# Substitutions in a nanobody against a death-on-curing family protein

The target, a death-on-curing family protein from Chroococcaceae (possibly one domain of it): MNIEWLSLDDVILMHDDQIRLYGGSAGVRDCGGLEATINRPQALKYYQPETSVFQLAACYATLAKAHCFVDGNKRTAAEVALVFLYLNGYRSKIEEVDLVEIFVEFVIGNITEEELAFIFEKNCVDLT

The starting nanobody (VHH): QVQLQESGGGLVQPGGSLRLSCAASGRTFSSRPMSWFRQAPGKEREFVATAISIKGKTFYADSVQGRFTVSRDNAKNTVYLQMNSLKPEDTAVYYCAIEGVLGGSDELYYWGQGTQVTVSS

Structure prediction before any mutation:
């Protein structure tokens, strides 16, 4: 099965939407870090071919921890992960309140990347 | 807020074609999926098609695959549904939907009022 990957431009578009809709300061604080973070899921899949789309989505979600944007790092990371799942045939059923709490817990280290992948796997539906 | 307006519905013969449009006004959602759903009398609302601006990806329900084409014009915040080879079982009210965004006071979907499509001899 071919994976639909997100590009740097895709992620920047999602960040721009988050800032426009919910406020905060625009801008990329660390362009190199952002590009490195966005490329990690492809590298993970290449070296570990059994990596699931849910594990790849959790890998994208580490953007929340990378501090690459001036504002909206958590919001953008959540959006990136969910859009990645959607592009690859899965729609999240996680209610917004729960998703916010999950990402706060993820950023502070109470939820691991593996646990986040499991949360996605249990809360997504397959889009025919 | 966000308002969705469908147009292009009507009465058509089996085998005919219709093109539906849905324009979004208010706050724009460049990165969010825009979708079509339909509801026939006495049935639950069912998924028809989705257009995602990211990567230009599209998804279709099995029942419409190969006959319907969804497309999107982000500059106009408009999604289209080209319906070809229409069948009586395609008769339904067609709804446009855009998914809400995270991190605000948001609904999961913003819905239009719907447009009637009737396929009859």
């Amino acid at each position: 099965m071919n994976i639909e990957w997100l590009s740097l431009d895709d992620v920047i578009l999602m960040h721009d939407d988050q800032i426009r809709l919910y406020g905060g300061s625009a801008g990329v604080r660390d362009c190199g870090g952002l590009e490195a973070t966005i490329n990690r899921p492809q590298a993970l899949k290449y070296y570990q071919p059994e990596t699931s789309v849910f594990q790849l989505a959790a890998c994208y979600a580490t953007l929340a921890k990378a501090h690459c944007f001036v504002d909206g790092n958590k919001r953008t990371a959540a959006e990136v992960a969910l859009v990645f799942l959607y592009l690859n045939g899965y729609r999240s059923k996680i209610e917004e309140v729960d998703l916010v709490e999950i990402f706060v817990e993820f950023v502070i280290g109470n939820i691991t990347e593996e646990e986040l992948a499991f949360i996605f796997e249990k809360n997504c539906v397959d889009l025919t | 807020q966000v308002q969705l307006q469908e147009s292009g519905g009507g009465l058509v013969q089996p085998g005919g074609s219709l093109r539906l449009s849905c324009a979004a006004s208010g706050r724009t959602f460049s990165s969010r999926p825009m979708s079509w759903f339909r509801q026939a009398p006495g049935k639950e609302r069912e998924f028809v098609a989705t257009a995602i601006s990211i990567k230009g990806k599209t998804f279709y329900a099995d029942s419409v695959q190969g006959r319907f084409t969804v497309s999107r014009d982000n500059a106009k915040n408009t999604v289209y549904l080209q319906m070809n080879s229409l069948k009586p079982e395609d008769t339904a009210v067609y709804y446009c939907a855009i998914e809400g965004v995270l991190g605000g006071s948001d609904e999961l979907y913003y819905w239009g009022q719907g447009t009637q499509v009737t396929v009859s001899s």

The site spans helical target residues, including Asp17, Leu21, Glu79 and Tyr86, and a strand and loop running from Arg91 to Glu95. Numbering is sequential along each chain, without an antibody numbering scheme. All structures and binding effects here are computed, and none is measured.

Each candidate is made from and compared with the template, the best design so far, and its substitutions carry forward only if it becomes the template. The starting design has no reliably predicted binding position.

## CDR1 and CDR2

The first candidate is p.Thr28Ser in CDR1, where the threonine has no assignable contacts. Its predicted consequence for complex formation is little or no difference. The complex stays uncertain, so losing this methyl group reveals little.

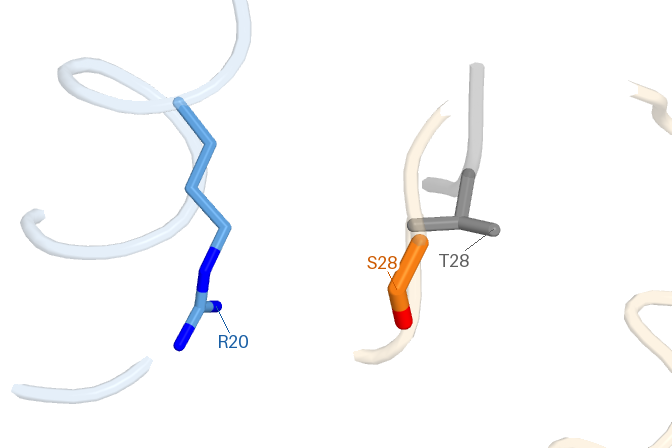
The binder's p.Thr28Ser near target Arg20, with the old side chain gray, the new one orange and the target blue. Here and below, any dashes link polar atoms that lie close in one sampled model; only those that persist from model to model count as bonds in the text.

Next is p.Ile52Met in CDR2, again with no known contacts beforehand. The predicted binding verdict is strongly favorable, and this becomes the template. A defined complex appears, with Met52 against target Tyr86 and Leu87. The longer, unbranched side chain may fit this hydrophobic patch better.

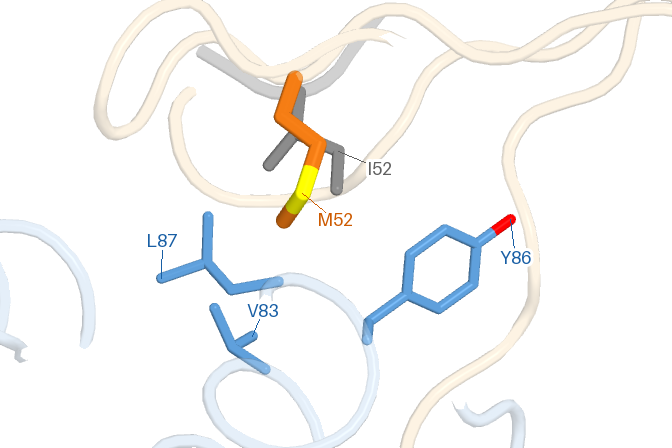
p.Ile52Met beside target Val83, Tyr86 and Leu87.

The substitution p.Ser31Asp replaces a CDR1 serine that rests on target Leu13 and Met14 and hydrogen-bonds to target Asp17 through backbone and side chain. The binder is expected to hold much less tightly. The model no longer places it reliably, plausibly because the new carboxylate is repelled by target Asp17 and Glu79.

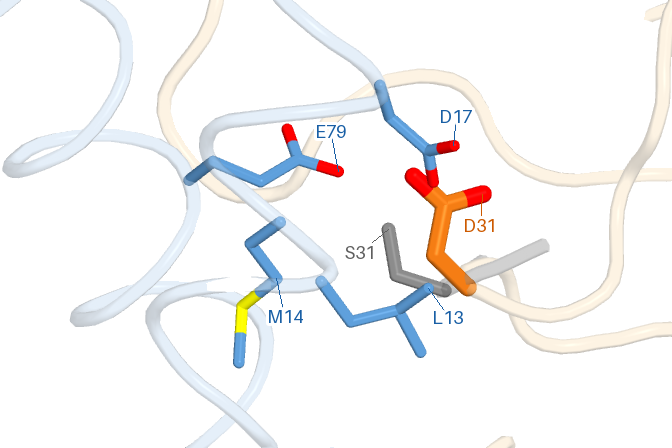
p.Ser31Asp overlaid on the earlier complex, with target Leu13, Met14, Asp17 and Glu79.

## CDR3 and the helical face

In CDR3, p.Gly103Arg replaces a glycine that only grazes target Tyr22 and Glu96. The computed consequence for binding is a loss. Arginine merely brushes target Ser92 and Ile94 to Glu96, while binder Tyr109 loses its hydrogen bond to target Arg91. The added bulk may displace the loop.

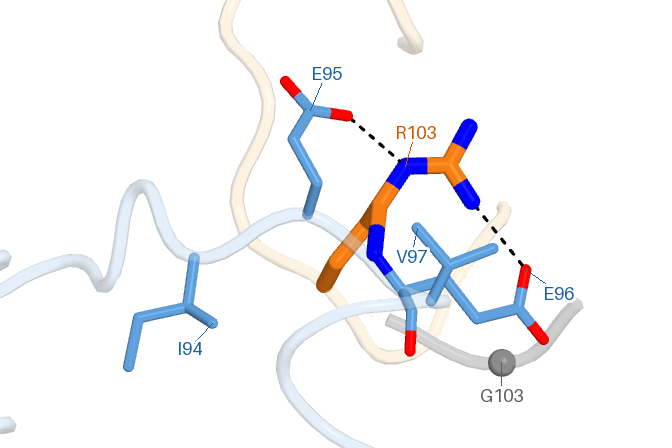
p.Gly103Arg near target Ile94, Glu95, Glu96 and Val97, with the old binder overlaid on the new complex.

Next door, p.Leu102Met alters a leucine lying against target Ala78, Leu99 and Val100. The modelled verdict is unfavorable. Methionine keeps Ala78 and Leu99 but misses Val100, and binder Ser30 and Ser31 lose packing on target Leu13, despite some gains elsewhere. Leucine's branched shape probably fits better.

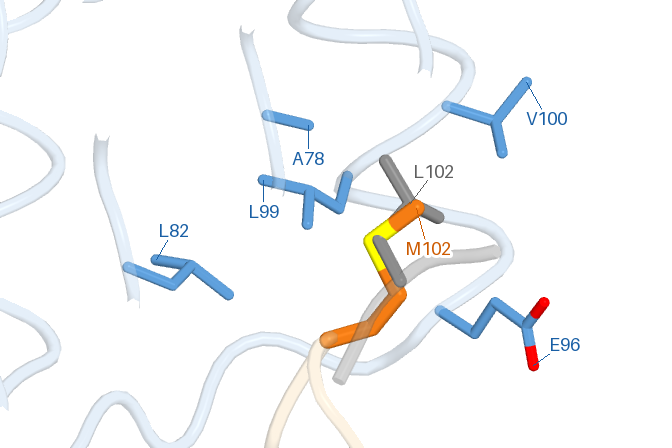
p.Leu102Met among target Ala78, Leu82, Glu96, Leu99 and Val100.

Back in CDR1, p.Ser30Gly removes a side chain touching target Leu13, at a residue whose backbone hydrogen-bonds to target Asp17. Predicted binding is far weaker, and no dependable complex remains. Glycine could make the same backbone bond, so lost packing and extra flexibility are likelier causes.

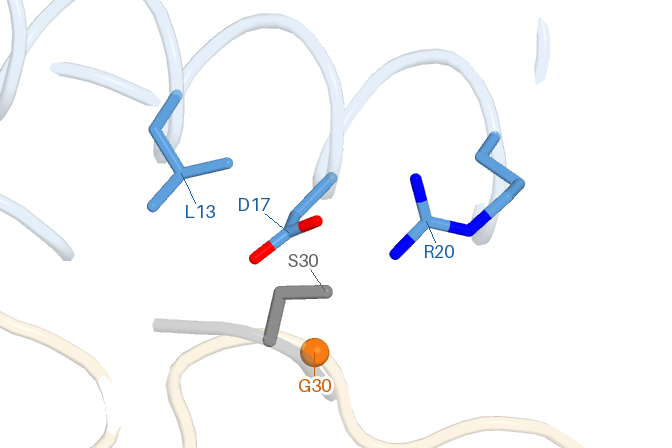
p.Ser30Gly near target Leu13, Asp17 and Arg20.

## CDR1 and the strand at target Arg91

The candidate p.Thr28Ile/p.Leu108Ser/p.Tyr109Leu changes CDR1 and CDR3 together. Thr28 hydrogen-bonds to target Arg20 through its backbone, Leu108 has no persistent partner, and Tyr109 hydrogen-bonds to target Arg91. The predicted consequence is a gain, making this the template.

Ile28 keeps the backbone bond, while Ser108 and Leu109 only skim Arg91. Binder Phe29 gains packing on target Asp17, and the backbones of binder Gly103 and Gly104 gain bonds to target Arg91 and Ile94, respectively. CDR3 may be better seated, though no single substitution can take the credit.

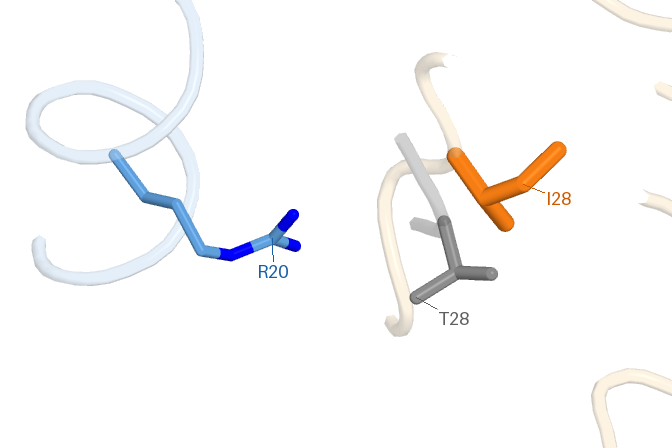
p.Thr28Ile beside target Arg20.

With p.Gly103Lys, the glycine being replaced now has that backbone bond to target Arg91. The computed verdict is unfavorable. Lysine only grazes target Glu96, and binder Val101 and Leu102 lose packing on target Glu96 and Leu82, respectively. As with arginine, a nearby acid does not seem to compensate for a long side chain.

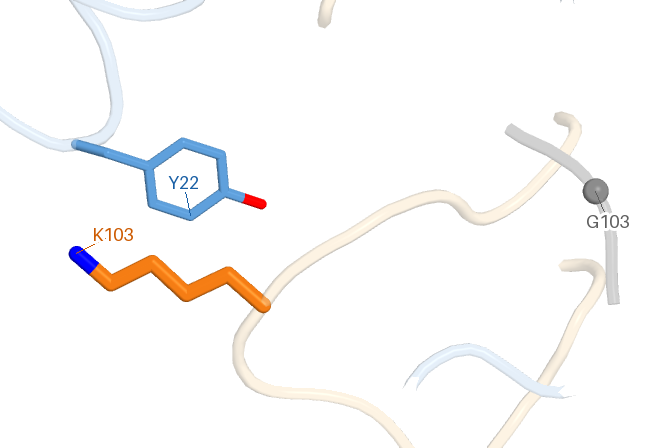
p.Gly103Lys near target Tyr22, with the old binder overlaid on the new complex.

In CDR1, p.Phe29Asn replaces a ring resting on target Asp17, Leu21 and Tyr22. The binder is expected to hold about as tightly. Asparagine retains Leu21 and hydrogen-bonds to target Glu79, which may offset the lost aromatic packing.

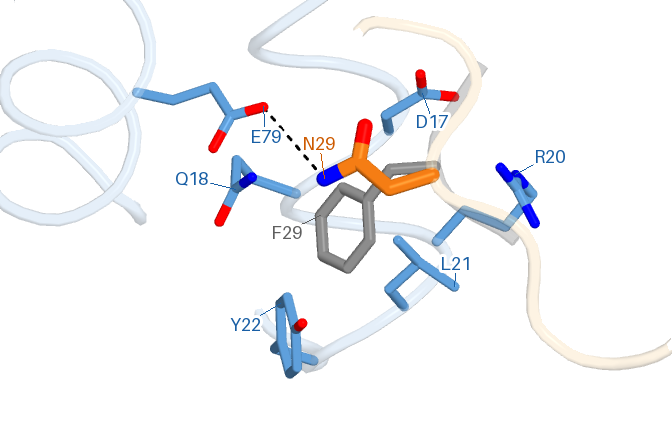
p.Phe29Asn with target Asp17, Gln18, Arg20, Leu21, Tyr22 and Glu79.

The candidate p.Phe29Arg/p.Arg32Ser/p.Val101Ile replaces the same ring, a CDR1 arginine salt-bridged to target Glu79, and a CDR3 valine touching target Glu96. The predicted consequence is essentially no difference.

Arg29 takes over the Glu79 bridge, lies along target Leu21 and Tyr22, and hydrogen-bonds to the latter. Ser32 has no lasting contact, and Ile101 meets target Leu82, Val83 and Tyr86. Binder Gly103 loses its bond to target Arg91, so gains and losses may cancel.

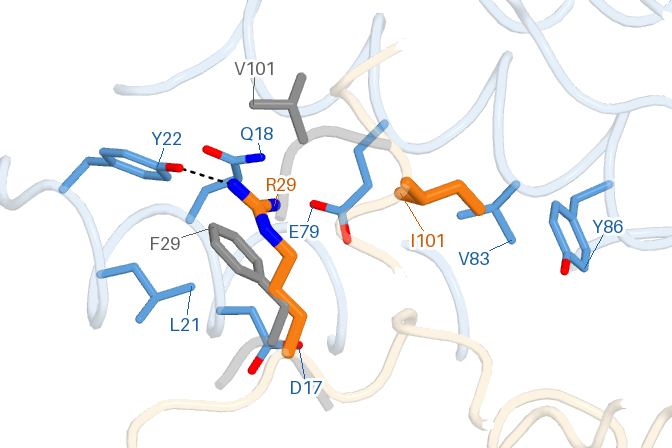
p.Phe29Arg and p.Val101Ile with target Asp17, Gln18, Leu21, Tyr22, Glu79, Val83 and Tyr86.

In p.Ser31Asn/p.Ser108Val/p.Leu109Lys, the outgoing Ser31 hydrogen-bonds to target Asp17 and Glu79, while the other two lightly touch target Arg91. The modelled verdict is unfavorable. Asn31 keeps only the Glu79 bond, Val108 and Lys109 have no stable partners, and binder Gly103 loses its Arg91 bond. Any of the three could be responsible.

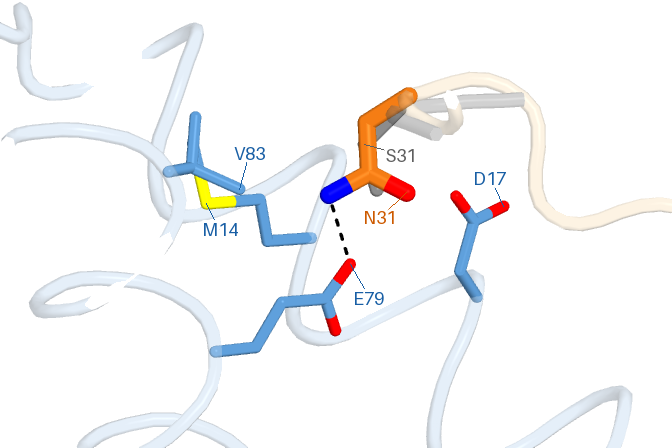
p.Ser31Asn near target Met14, Asp17, Glu79 and Val83.

## The CDR3 backbone and the patch at target Leu21

The substitution p.Gly104Ser alters a glycine whose backbone hydrogen-bonds to target Arg91 and pairs with the backbone of target Ser92 and Ile94. Predicted binding is weaker. Serine only brushes that stretch, and binder Gly103 and Ser105 lose their backbone bonds too. Even a small side chain seems to obstruct the close approach.

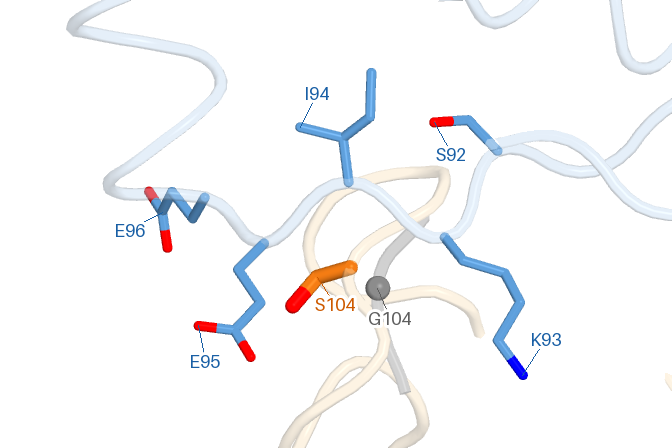
p.Gly104Ser along target Ser92 to Glu96.

Returning to CDR1, p.Phe29Ser removes the ring from target Asp17, Leu21 and Tyr22. The computed consequence is a large loss. Serine makes only glancing contact with target Asp17, Leu21 and Glu79, and some CDR3 contacts go as well. Unlike asparagine and arginine, it appears too short to cover Leu21 or bond to Glu79.

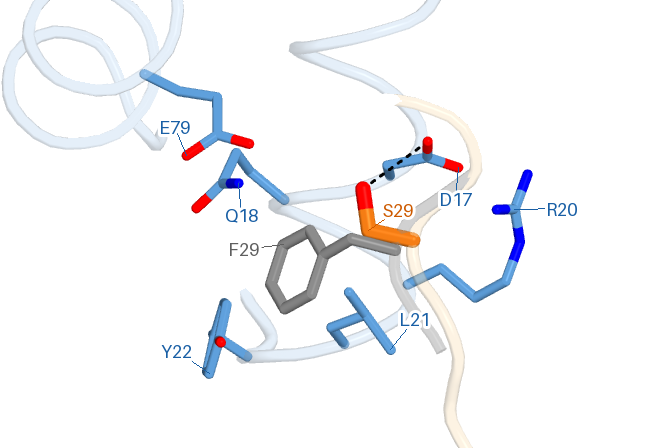
p.Phe29Ser with target Asp17, Gln18, Arg20, Leu21, Tyr22 and Glu79.

Next, p.Gly104Ile replaces the glycine bonded to target Arg91, Ser92 and Ile94. The predicted verdict is strongly unfavorable. Isoleucine reaches target Glu96, but the backbone bonds from binder positions 103 to 105 disappear. Its branched bulk probably suits this spot even less than serine does.

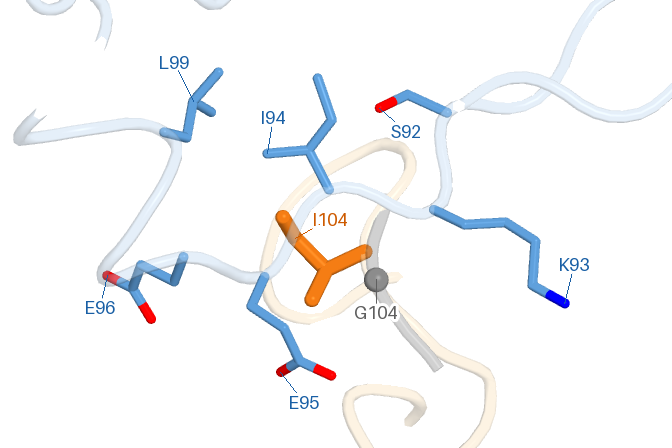
p.Gly104Ile beside target Ser92 to Glu96 and Leu99.

The candidate p.Arg27Val/p.Val101His/p.Gly103Asn spans CDR1 and CDR3. Arg27 rests on target Leu21 and hydrogen-bonds to its backbone, Val101 touches target Glu96, and Gly103 bonds to target Arg91. The binder is expected to hold less tightly.

Val27 keeps only the packing, and His101 makes faint contacts. Asn103 exchanges Arg91 for packing on target Leu82 and bonds to target Ile94 and Glu96. The result fits a preference for glycine at 103 but does not isolate it.

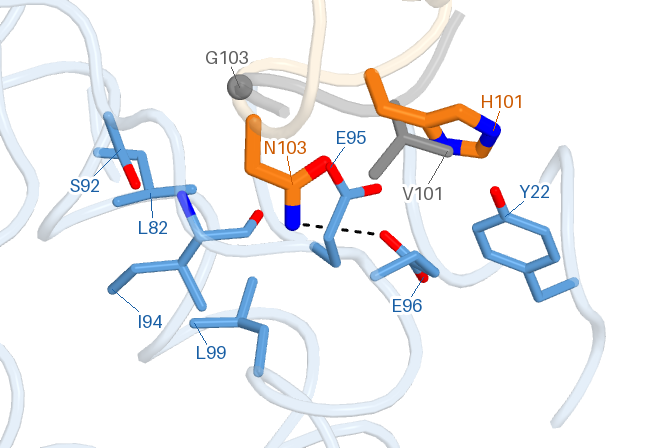
p.Gly103Asn and p.Val101His with target Tyr22, Leu82, Ser92, Ile94, Glu95, Glu96 and Leu99.

## Around target Glu79 and Tyr86

On its own, p.Arg32Ser removes the CDR1 salt bridge to target Glu79. The predicted consequence is a gain, and this becomes the template. Ser32 has no regular partner, but binder Glu99 now packs against and hydrogen-bonds to target Tyr86, and binder Asp106 forms a salt bridge with target Lys93. Removing the long arginine may let CDR3 settle, a benefit that its companion substitutions perhaps masked earlier.

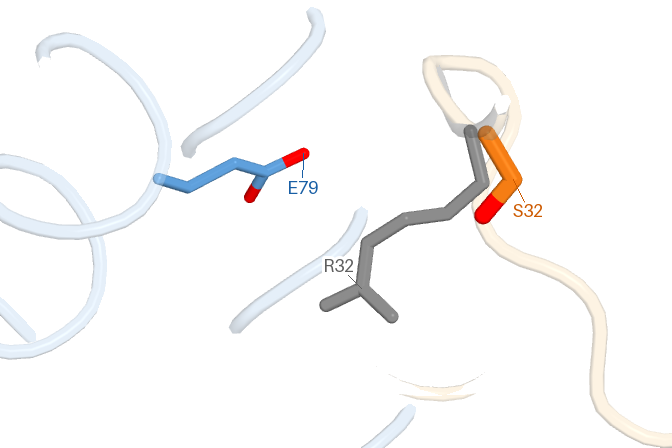
p.Arg32Ser near target Glu79.

In CDR2, p.Phe59Lys replaces a ring covering target Tyr86, Leu87, Gly89 and Leu127. The modelled verdict is strongly unfavorable. Lysine just grazes Leu127, and binder Ile54 and Lys55 lose contact with target Leu87. A flexible, charged side chain is probably a poor cover for this largely hydrophobic surface.

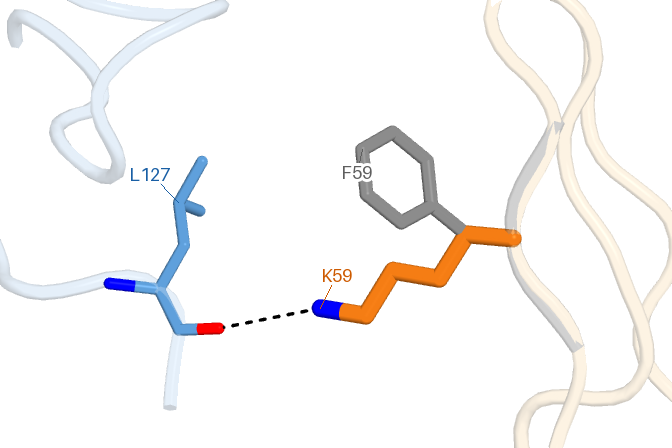
p.Phe59Lys near target Leu127, with the old binder overlaid on the new complex.

## The whole interface

The best design carries p.Thr28Ile/p.Arg32Ser/p.Ile52Met/p.Leu108Ser/p.Tyr109Leu. It is predicted to bind far better than the start, although its modelled interface is only moderately certain.

Its sequence: QVQLQESGGGLVQPGGSLRLSCAASGRIFSSSPMSWFRQAPGKEREFVATAMSIKGKTFYADSVQGRFTVSRDNAKNTVYLQMNSLKPEDTAVYYCAIEGVLGGSDESLYWGQGTQVTVSS

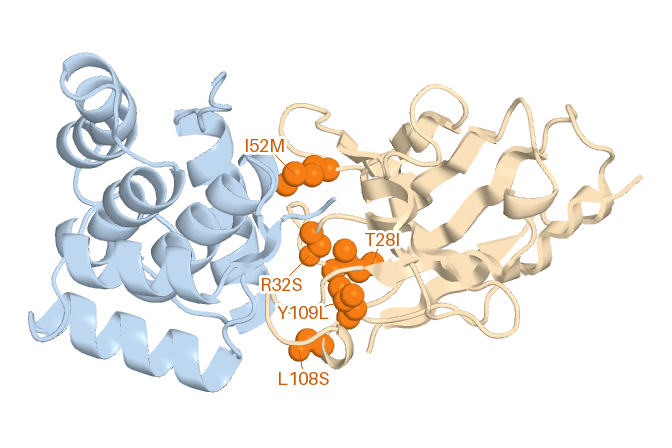
The final complex, with the target pale blue, the binder pale orange and side chains that differ from the start as orange spheres.

The predictions favor hydrophobic cover for target Tyr86 and Leu87, supplied by binder Met52 and Phe59, with Leu102 on the adjoining helical surface. In CDR1, they favor serines at 30 and 31, facing target Asp17 and Glu79, and serine over arginine at 32. Binder position 29 appears to need enough reach to pack on target Leu21, with a bond to Glu79 if the ring is removed. In CDR3, they favor glycines at 103 and 104, letting the backbone bond along target Arg91 to Glu95.

The changes they disfavor are side chains on those glycines, an acid at binder position 31, glycine at 30, serine at 29, methionine at 102 and lysine at 59.